# Editing a nanobody against a DUF1871 protein from Bacillota

A phenylalanine at the end of a helix, flanked in sequence by acidic residues, marks this site on a DUF1871 domain-containing protein from Bacillota. The binder is a 126-residue nanobody, numbered sequentially rather than by an antibody scheme. Every structure and binding outcome here is computed, not measured.

Target sequence: MKYNKIEKIINDWDPINLFPYSPPDEYRTEIEKIYNSCDKVCDKEALGRLIYKVFVDEFGDDVFKFNVNKCVEIAGLILSEDTL

Starting nanobody, the first lead: QVQLVESGGGPVEAGGSLRLSCAASGRGFDYYDVAWFRQAPGKEREFLSVLRLISGSESIADSVKGRFTMSRDPAKITVYLQMNGLKPEDTAVYYCAAVFVGRKSLLRSADYYNDWGQGTQVTVSS

Computed backbone of the complex, before any changes:
């Protein structure tokens, strides 16, 4: 699974609405955690729960307002063979 | 970046109240986490409270819980610290600090904040 694909998907999603005010690499911590876990997680639902946990742990559930279902949708984009 | 200016400090009798203001300037202020710290002579900066402007969530240090509260003026770029039941040990320079949508676990650490005001003196007499 390619880092640059994860990076593009997360940055385009911008779930905290950080851009353009934050540096373009502000989600680096979250992207690295997702990337480092992806070889061990091939299931869309499991990767979605990981994404949810990563963002809630870093930002808090008072700031990260998306549910697990949205995170599963993002995981589906990450796991897709269709390169955007 | 945001520029911060504190005001509202001064002398106050024990048991009294003060409201500190942190006036901000800068773009995207609604996305900032804004905290109050204080520093007594010879001591490290002490975390008091943080208000997350994007969510309205407040976190307060146990040492001042029940006495201090944060609020904001929605019409202005201003955050307040209401301090009640003041004691001589509350005597310190009070600082506001801000970070653009901070990481929740780091919001209590003074070293995490990028933008600081110059401070306002609060002196509580016996």
């Amino acid at each position: 699974m390619k880092y640059n694909k994860i990076e593009k998907i997360i940055n385009d999603w911008d779930p905290i609405n950080l851009f353009p005010y934050s540096p373009p690499d502000e989600y680096r911590t979250e992207i690295e955690k997702i990337y480092n876990s992806c070889d061990k997680v091939c299931d869309k639902e499991a990767l979605g729960r990981l994404i949810y946990k990563v963002f809630v742990d870093e930002f808090g559930d008072d700031v990260f307002k998306f549910n697990v279902n949205k995170c599963v949708e993002i995981a589906g984009l990450i796991l897709s063979e269709d390169t955007l | 970046q945001v520029q911060l200016v504190e005001s509202g400090g001064g002398p106050v009798e024990a048991g009294g109240s003060l409201r500190l203001s942190c006036a901000a300037s800068g773009r995207g202020f609604d996305y900032y986490d804004v905290a109050w710290f204080r520093q007594a002579p010879g001591k490290e900066r002490e975390f008091l409270s943080v208000l997350r402007l994007i969510s309205g969530s407040e976190s307060i240090a146990d040492s001042v819980k029940g006495r201090f509260t944060m609020s904001r003026d929605p019409a202005k770029i201003t955050v307040y610290l209401q301090m009640n039941g003041l004691k001589p040990e509350d005597t310190a320079v009070y600082y506001c600090a801000a970070v653009f949508v901070g990481r929740k676990s780091l919001l209590r650490s003074a070293d995490y904040y990028n933008d600081w005001g110059q401070g306002t003196q609060v002196t509580v007499s016996s």

## Design 1: S55R

By the model's reckoning, the S55R variant is a weaker binder than the current lead. Ser55, in CDR2, hydrogen-bonds to the target's Asp62 and rests against it. Arginine offers a complementary charge but yields no reliable complex, perhaps because it is too long for this close contact.

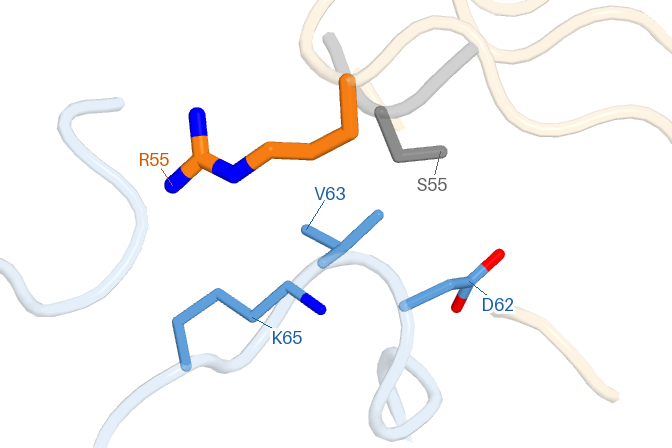
S55R near Asp62, Val63 and Lys65, with the old side chain gray, the new one orange and target residues blue. Dashes in these pictures mark polar contacts in a single prediction; only those that persist from model to model count as bonds in the text.

## Design 2: R103Q

Predicted affinity after R103Q stands below that of the current lead. Arg103, in CDR3, forms salt bridges with the target's Glu26, Glu30 and Glu58, hydrogen-bonds to the Glu26 backbone and lies against Phe59. The variant's placement is uncertain; neutral glutamine probably serves this acidic cluster less well.

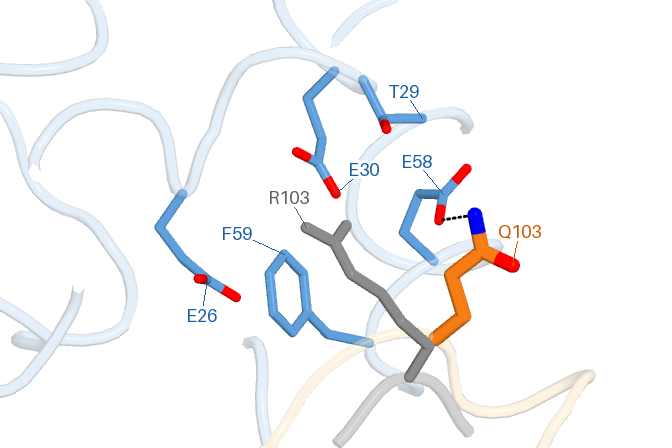
R103Q near the target's Glu26, Glu30, Glu58 and Phe59.

## Design 3: S55L and F100Y

S55L with F100Y presumably makes the binder inferior to the current lead in modelled binding. Leucine cannot supply Ser55's hydrogen bond, and tyrosine adds a hydroxyl where Phe100 of CDR3 meets the target's Leu18, Tyr21 and Ser22. No dependable structure emerges, and either edit could be responsible.

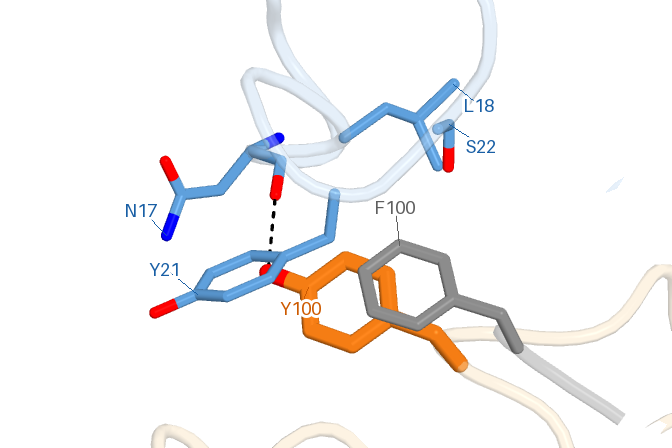
F100Y near the target's Leu18, Tyr21 and Ser22.

## Design 4: R52E and I54V

Together, R52E and I54V seem to diminish predicted affinity sharply, leaving the binding mode unresolved. In CDR2, Arg52 pairs with the target's Asp62 and hydrogen-bonds to the Phe59 backbone, whereas Ile54 only grazes Ile16 and Val63. Charge reversal beside Asp62 is the likelier cause, though it is not isolated.

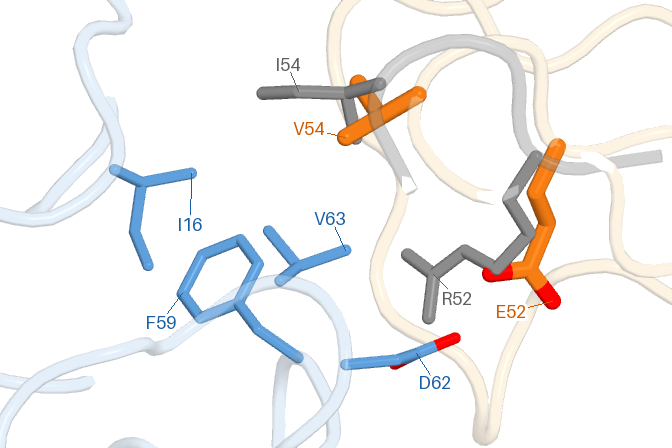
R52E and I54V near the target's Ile16, Phe59, Asp62 and Val63.

## Design 5: V101I and R103Y

The combination of V101I and R103Y is predicted to be strongly unfavorable for binding. Val101, in CDR3, sits against the target's hydrophobic Ile16, Leu18 and Phe59, and isoleucine preserves that chemistry. Tyrosine forfeits Arg103's salt bridges and is the more suspect edit, but the complex is too uncertain to inspect.

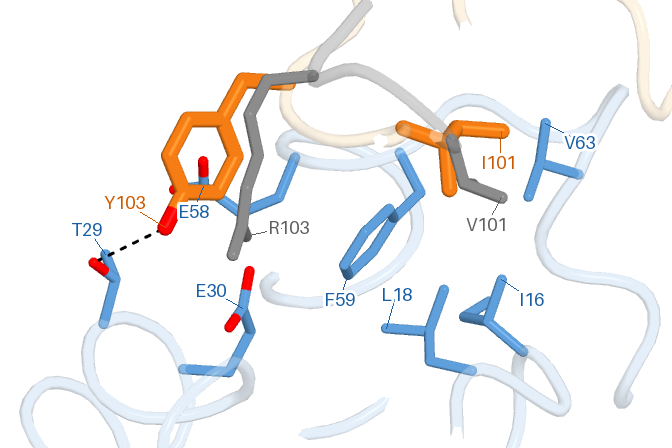
V101I and R103Y near the target's Ile16, Leu18, Glu30, Glu58 and Phe59.

## Design 6: K104I

The model rates the K104I variant about as good a binder as the current lead. Lys104, in CDR3, makes a backbone-to-backbone hydrogen bond with the target's Glu58 and contacts Phe59 and Gly60. Isoleucine keeps all but the Gly60 contact, suggesting that the charge is dispensable.

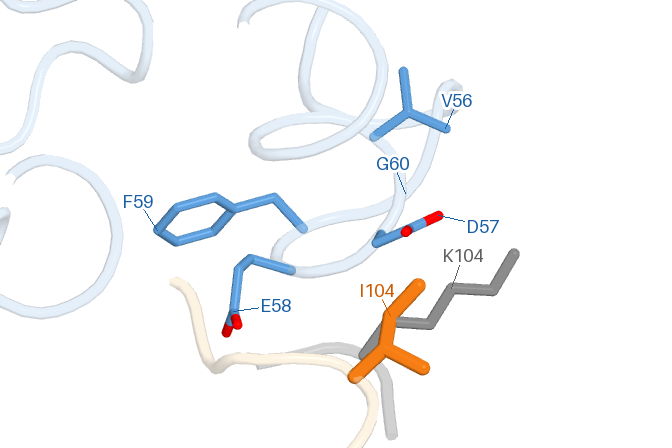
K104I near the target's Glu58, Phe59 and Gly60.

## Design 7: K104V

Computed affinity after K104V stands above that of the current lead, and the edit is carried forward. Valine retains the backbone bond to the target's Glu58 and the packing on Phe59, but not lysine's Gly60 contact. Isoleucine has the same contacts, so they do not explain valine's advantage.

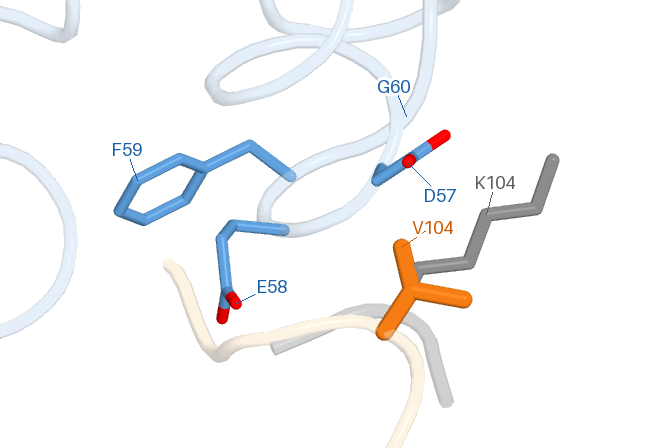
K104V near the target's Glu58, Phe59 and Gly60.

## Design 8: V104N

In predicted binding, V104N leaves the nanobody inferior to the current lead. Asparagine keeps valine's contacts with the target's Glu58 and Phe59. Elsewhere, Ile54 gains packing on Val63, Val101 gains packing on Phe59, and Ser57 hydrogen-bonds to Asp62. These contacts do not account for the decline; a small polar amide may suit Phe59 poorly.

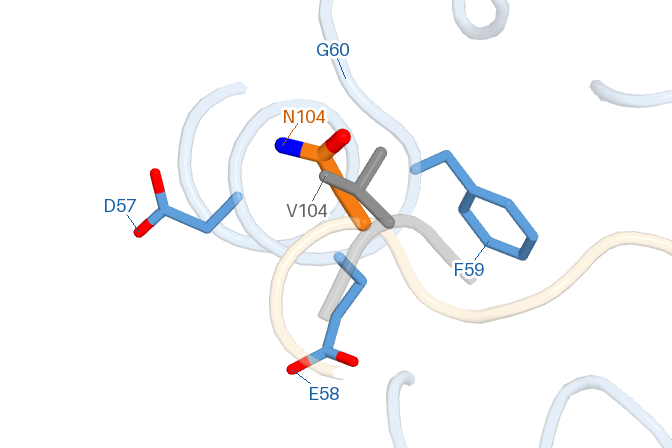
V104N near the target's Glu58, Phe59 and Gly60.

## Design 9: F100Y and R103G

F100Y with R103G appears to reduce modelled affinity greatly, and no trustworthy pose results. Phe100 lies on the target's Leu18 and Tyr21 in the current lead. Glycine removes the whole side chain that bridges the three glutamates, plausibly the larger loss, although tyrosine's share is unknown.

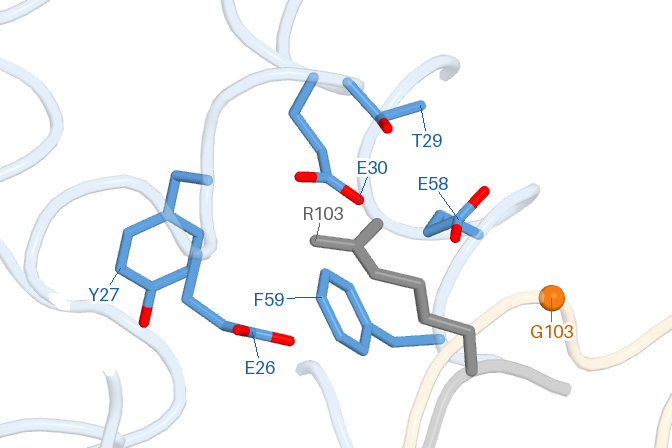
R103G near the target's Glu26, Glu30, Glu58 and Phe59.

## Design 10: Y31R and S57R

Y31R with S57R is predicted to favor binding, and both edits join the current lead. In CDR1, Tyr31 has no persistent contact, whereas Arg31 hydrogen-bonds to the backbone of the target's Ile16 and Asn17 and packs against Asn17. In CDR2, Ser57 only brushes Asp62, whereas Arg57 rests on it and forms salt bridges with Asp61 and Asp62. Long hydrogen-bond donors appear to reach unused partners, but the credit cannot be divided.

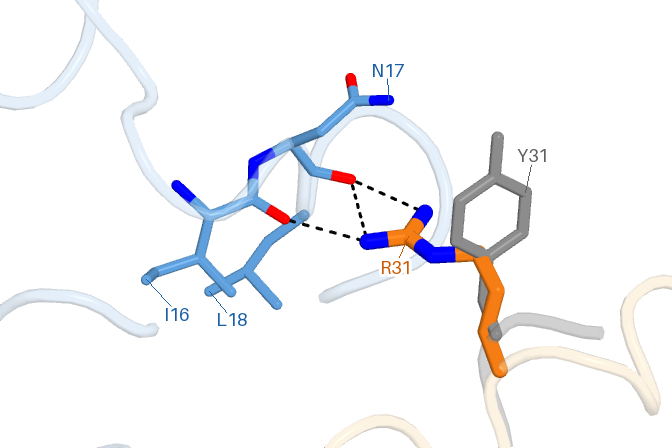
Y31R near the target's Ile16, Asn17 and Leu18.

## Design 11: V99I

By the model's estimate, the V99I variant binds about as well as the current lead, which stays unchanged. Neither side chain at this CDR3 position touches the target consistently, so the extra carbon probably has little to engage.

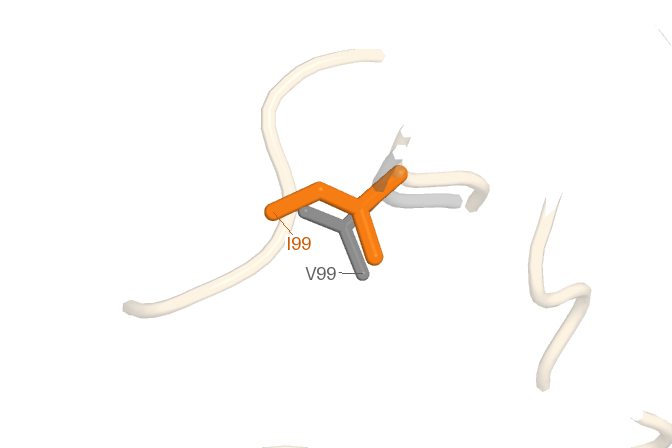
V99I, with no target residue close enough to be drawn.

## Design 12: S55D and V101Y

Expected affinity after S55D and V101Y falls far below that of the current lead, with no credible docking arrangement. Aspartate replaces a hydrogen-bond donor to the target's Asp62 with a like charge. Tyrosine may crowd Leu18, which Val101 contacts. Either could explain the loss.

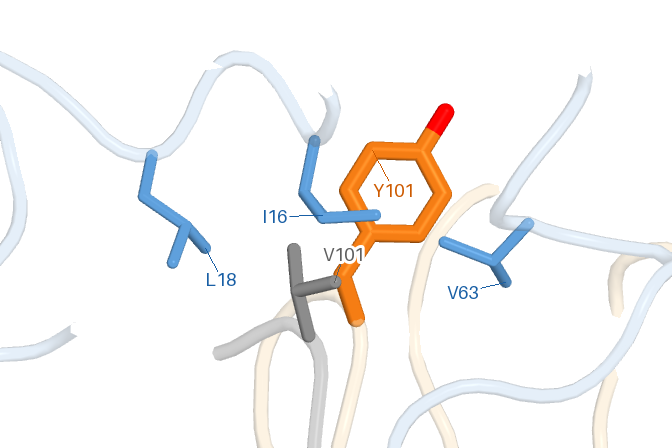
V101Y near the target's Ile16, Leu18 and Val63.

## Design 13: R31S and S55A

For binding the target, R31S with S55A makes the design much inferior to the current lead in the prediction. Ser31 loses arginine's hold on the target's Ile16 and Asn17. Ala55 still touches Asp62 but cannot hydrogen-bond through its side chain, and Arg57 loses its bridge to Asp61. These polar losses probably add up.

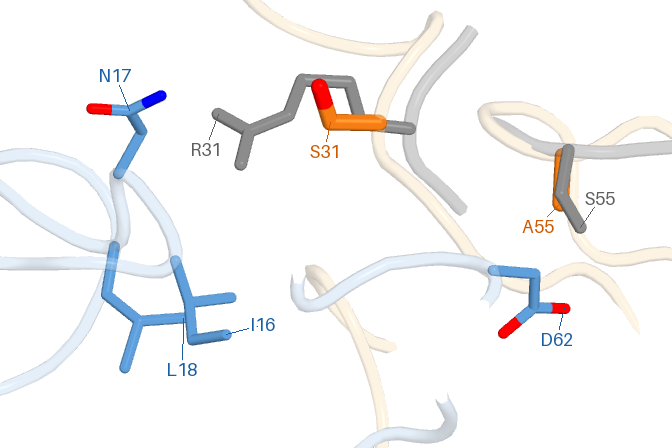
R31S and S55A near the target's Ile16, Asn17 and Asp62.

## Design 14: R52G

R52G seems to cut computed affinity severely. Glycine can provide neither the salt bridge to the target's Asp62 nor arginine's hydrogen bond to the Phe59 backbone, and the model cannot place the binder reliably. This single edit points to Arg52 as an anchor.

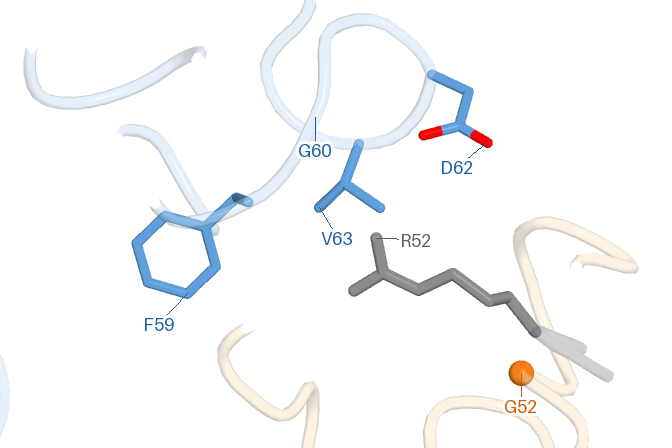
R52G near the target's Phe59, Gly60 and Asp62.

## Design 15: S55H and R57I

S55H with R57I is computed to be highly unfavorable for binding. Both new residues still pack against the target's Asp62. However, His55 hydrogen-bonds to its backbone in place of serine's bond, and Ile57 loses the salt bridges to Asp61 and Asp62. Packing alone appears a poor substitute on this acidic loop.

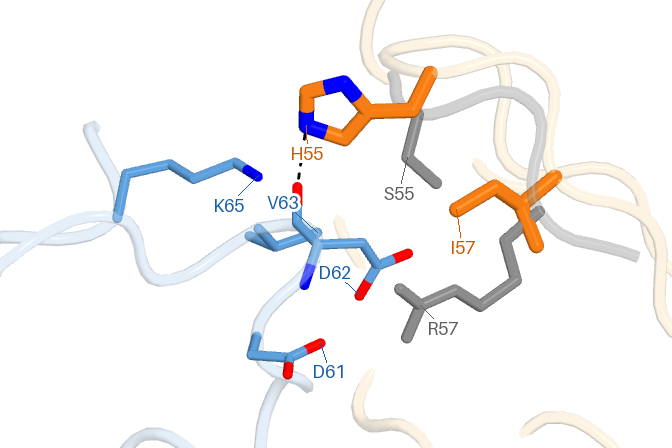
S55H and R57I near the target's Asp61, Asp62 and Val63.

## Design 16: R103H and V104Y

The model judges the R103H and V104Y variant about as good a binder as the current lead, which is retained. His103 trades arginine's salt bridges for hydrogen bonds to the target's Glu26 and Glu30, and packs against both, Glu58 and Phe59. Tyr104 keeps valine's contacts.

Elsewhere, the binder's Tyr112 gains a hydrogen bond to Glu26, and Arg52 and Val101 reach Val63. Arg31 stops packing on Asn17, Arg57 loses Asp61, and Val101 leaves Leu18. Gains may offset losses, so a charge at 103 is apparently not the only option.

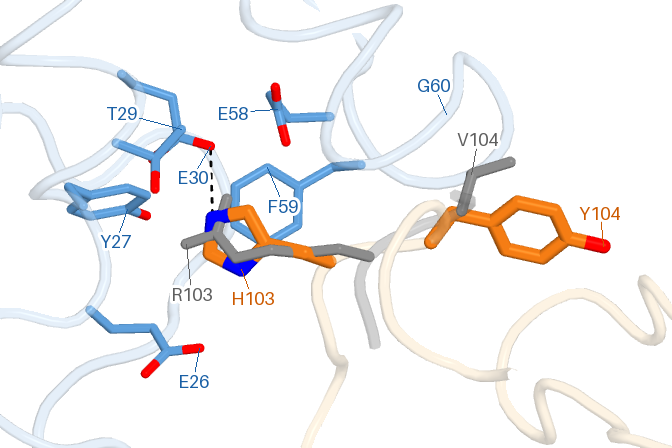
R103H and V104Y near the target's Glu26, Glu30, Glu58 and Phe59.

## Design 17: R57Y and V104Y

Modelled affinity after R57Y and V104Y stands below that of the current lead. Tyr57 gives up both salt bridges and only skims the target's Asp62. Tyr104 keeps valine's contacts and adds Gly60 and a hydrogen bond to Asp62, while Arg52 and Val101 reach Val63. Since Tyr104 is tolerated in design 16, losing Arg57 is the likelier cause.

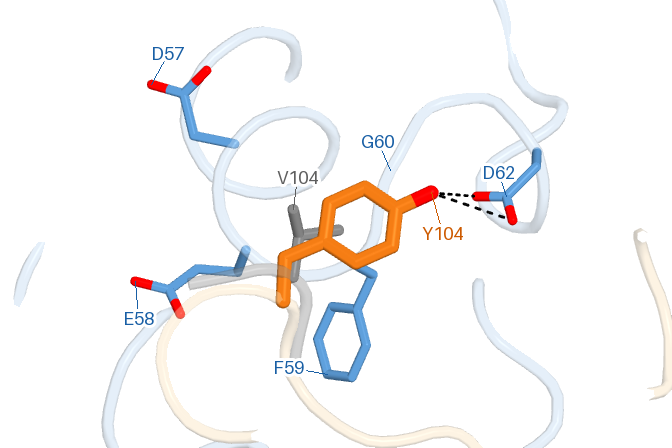
V104Y near the target's Glu58, Phe59, Gly60 and Asp62.

## Design 18: V101I and S109L

In predicted binding, V101I with S109L makes the nanobody superior to the current lead, and both edits are kept. Ile101 contacts the target's Ile16 as well as Leu18, whereas valine in the lead reaches only Leu18. Position 109, in CDR3, has no lasting target contact before or after, and Arg31 stops packing on Asn17. Fuller hydrophobic packing is a plausible explanation, but an indirect effect of Leu109 cannot be excluded.

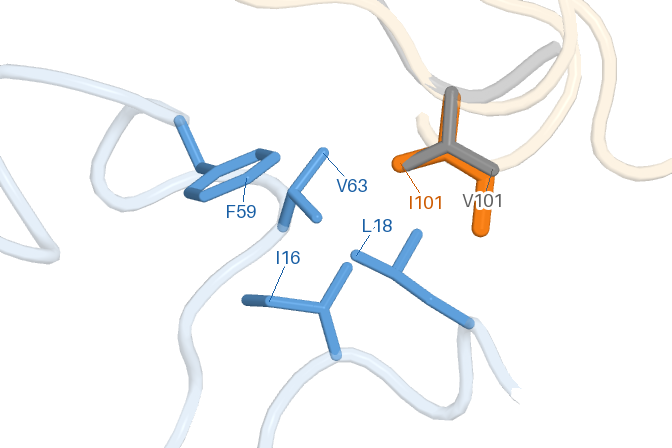
V101I near the target's Ile16, Leu18, Phe59 and Val63.

## The resulting complex

Design 18 is the best overall, carrying Y31R, S57R, V101I, K104V and S109L. It is predicted to bind far better than the starting nanobody, with a confidently modelled interface.

Final sequence: QVQLVESGGGPVEAGGSLRLSCAASGRGFDRYDVAWFRQAPGKEREFLSVLRLISGRESIADSVKGRFTMSRDPAKITVYLQMNGLKPEDTAVYYCAAVFIGRVSLLRLADYYNDWGQGTQVTVSS

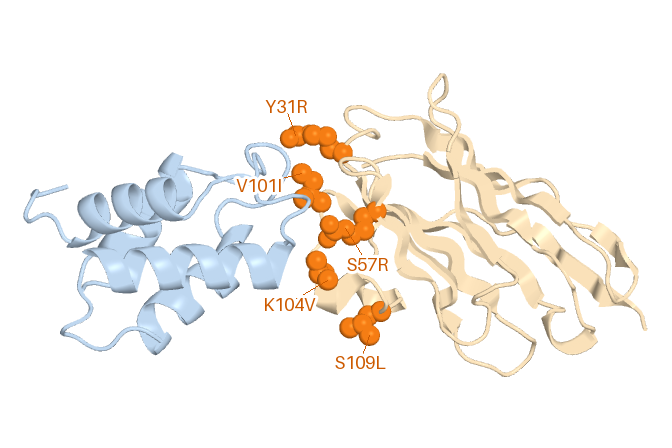
The final complex, with the target pale blue, the binder pale orange and side chains that differ from the start as orange spheres.

## What the target wants

The predictions favor positive charge facing the target's two acidic patches. At the Asp61–Asp62 loop, they favor arginines at binder positions 52 and 57, with a small hydrogen-bonding serine at 55. At Glu26, Glu30 and Glu58, they favor Arg103, although histidine holds level when paired with Tyr104.

Elsewhere, the favored design places Phe100 on the target's Leu18 and Tyr21, and Ile101 on Ile16 and Leu18. Val104 lies against Phe59 while its backbone bonds to Glu58, and Arg31 reaches the Asn17 backbone.

The predictions disfavor removing Arg52, placing glutamine at 103 or asparagine at 104, and substituting arginine for Ser55. Paired edits also caution against acidic residues near Asp62, other replacements of Ser55, uncharged residues at 57, tyrosine at 100, 101 or 103, and glycine at 103.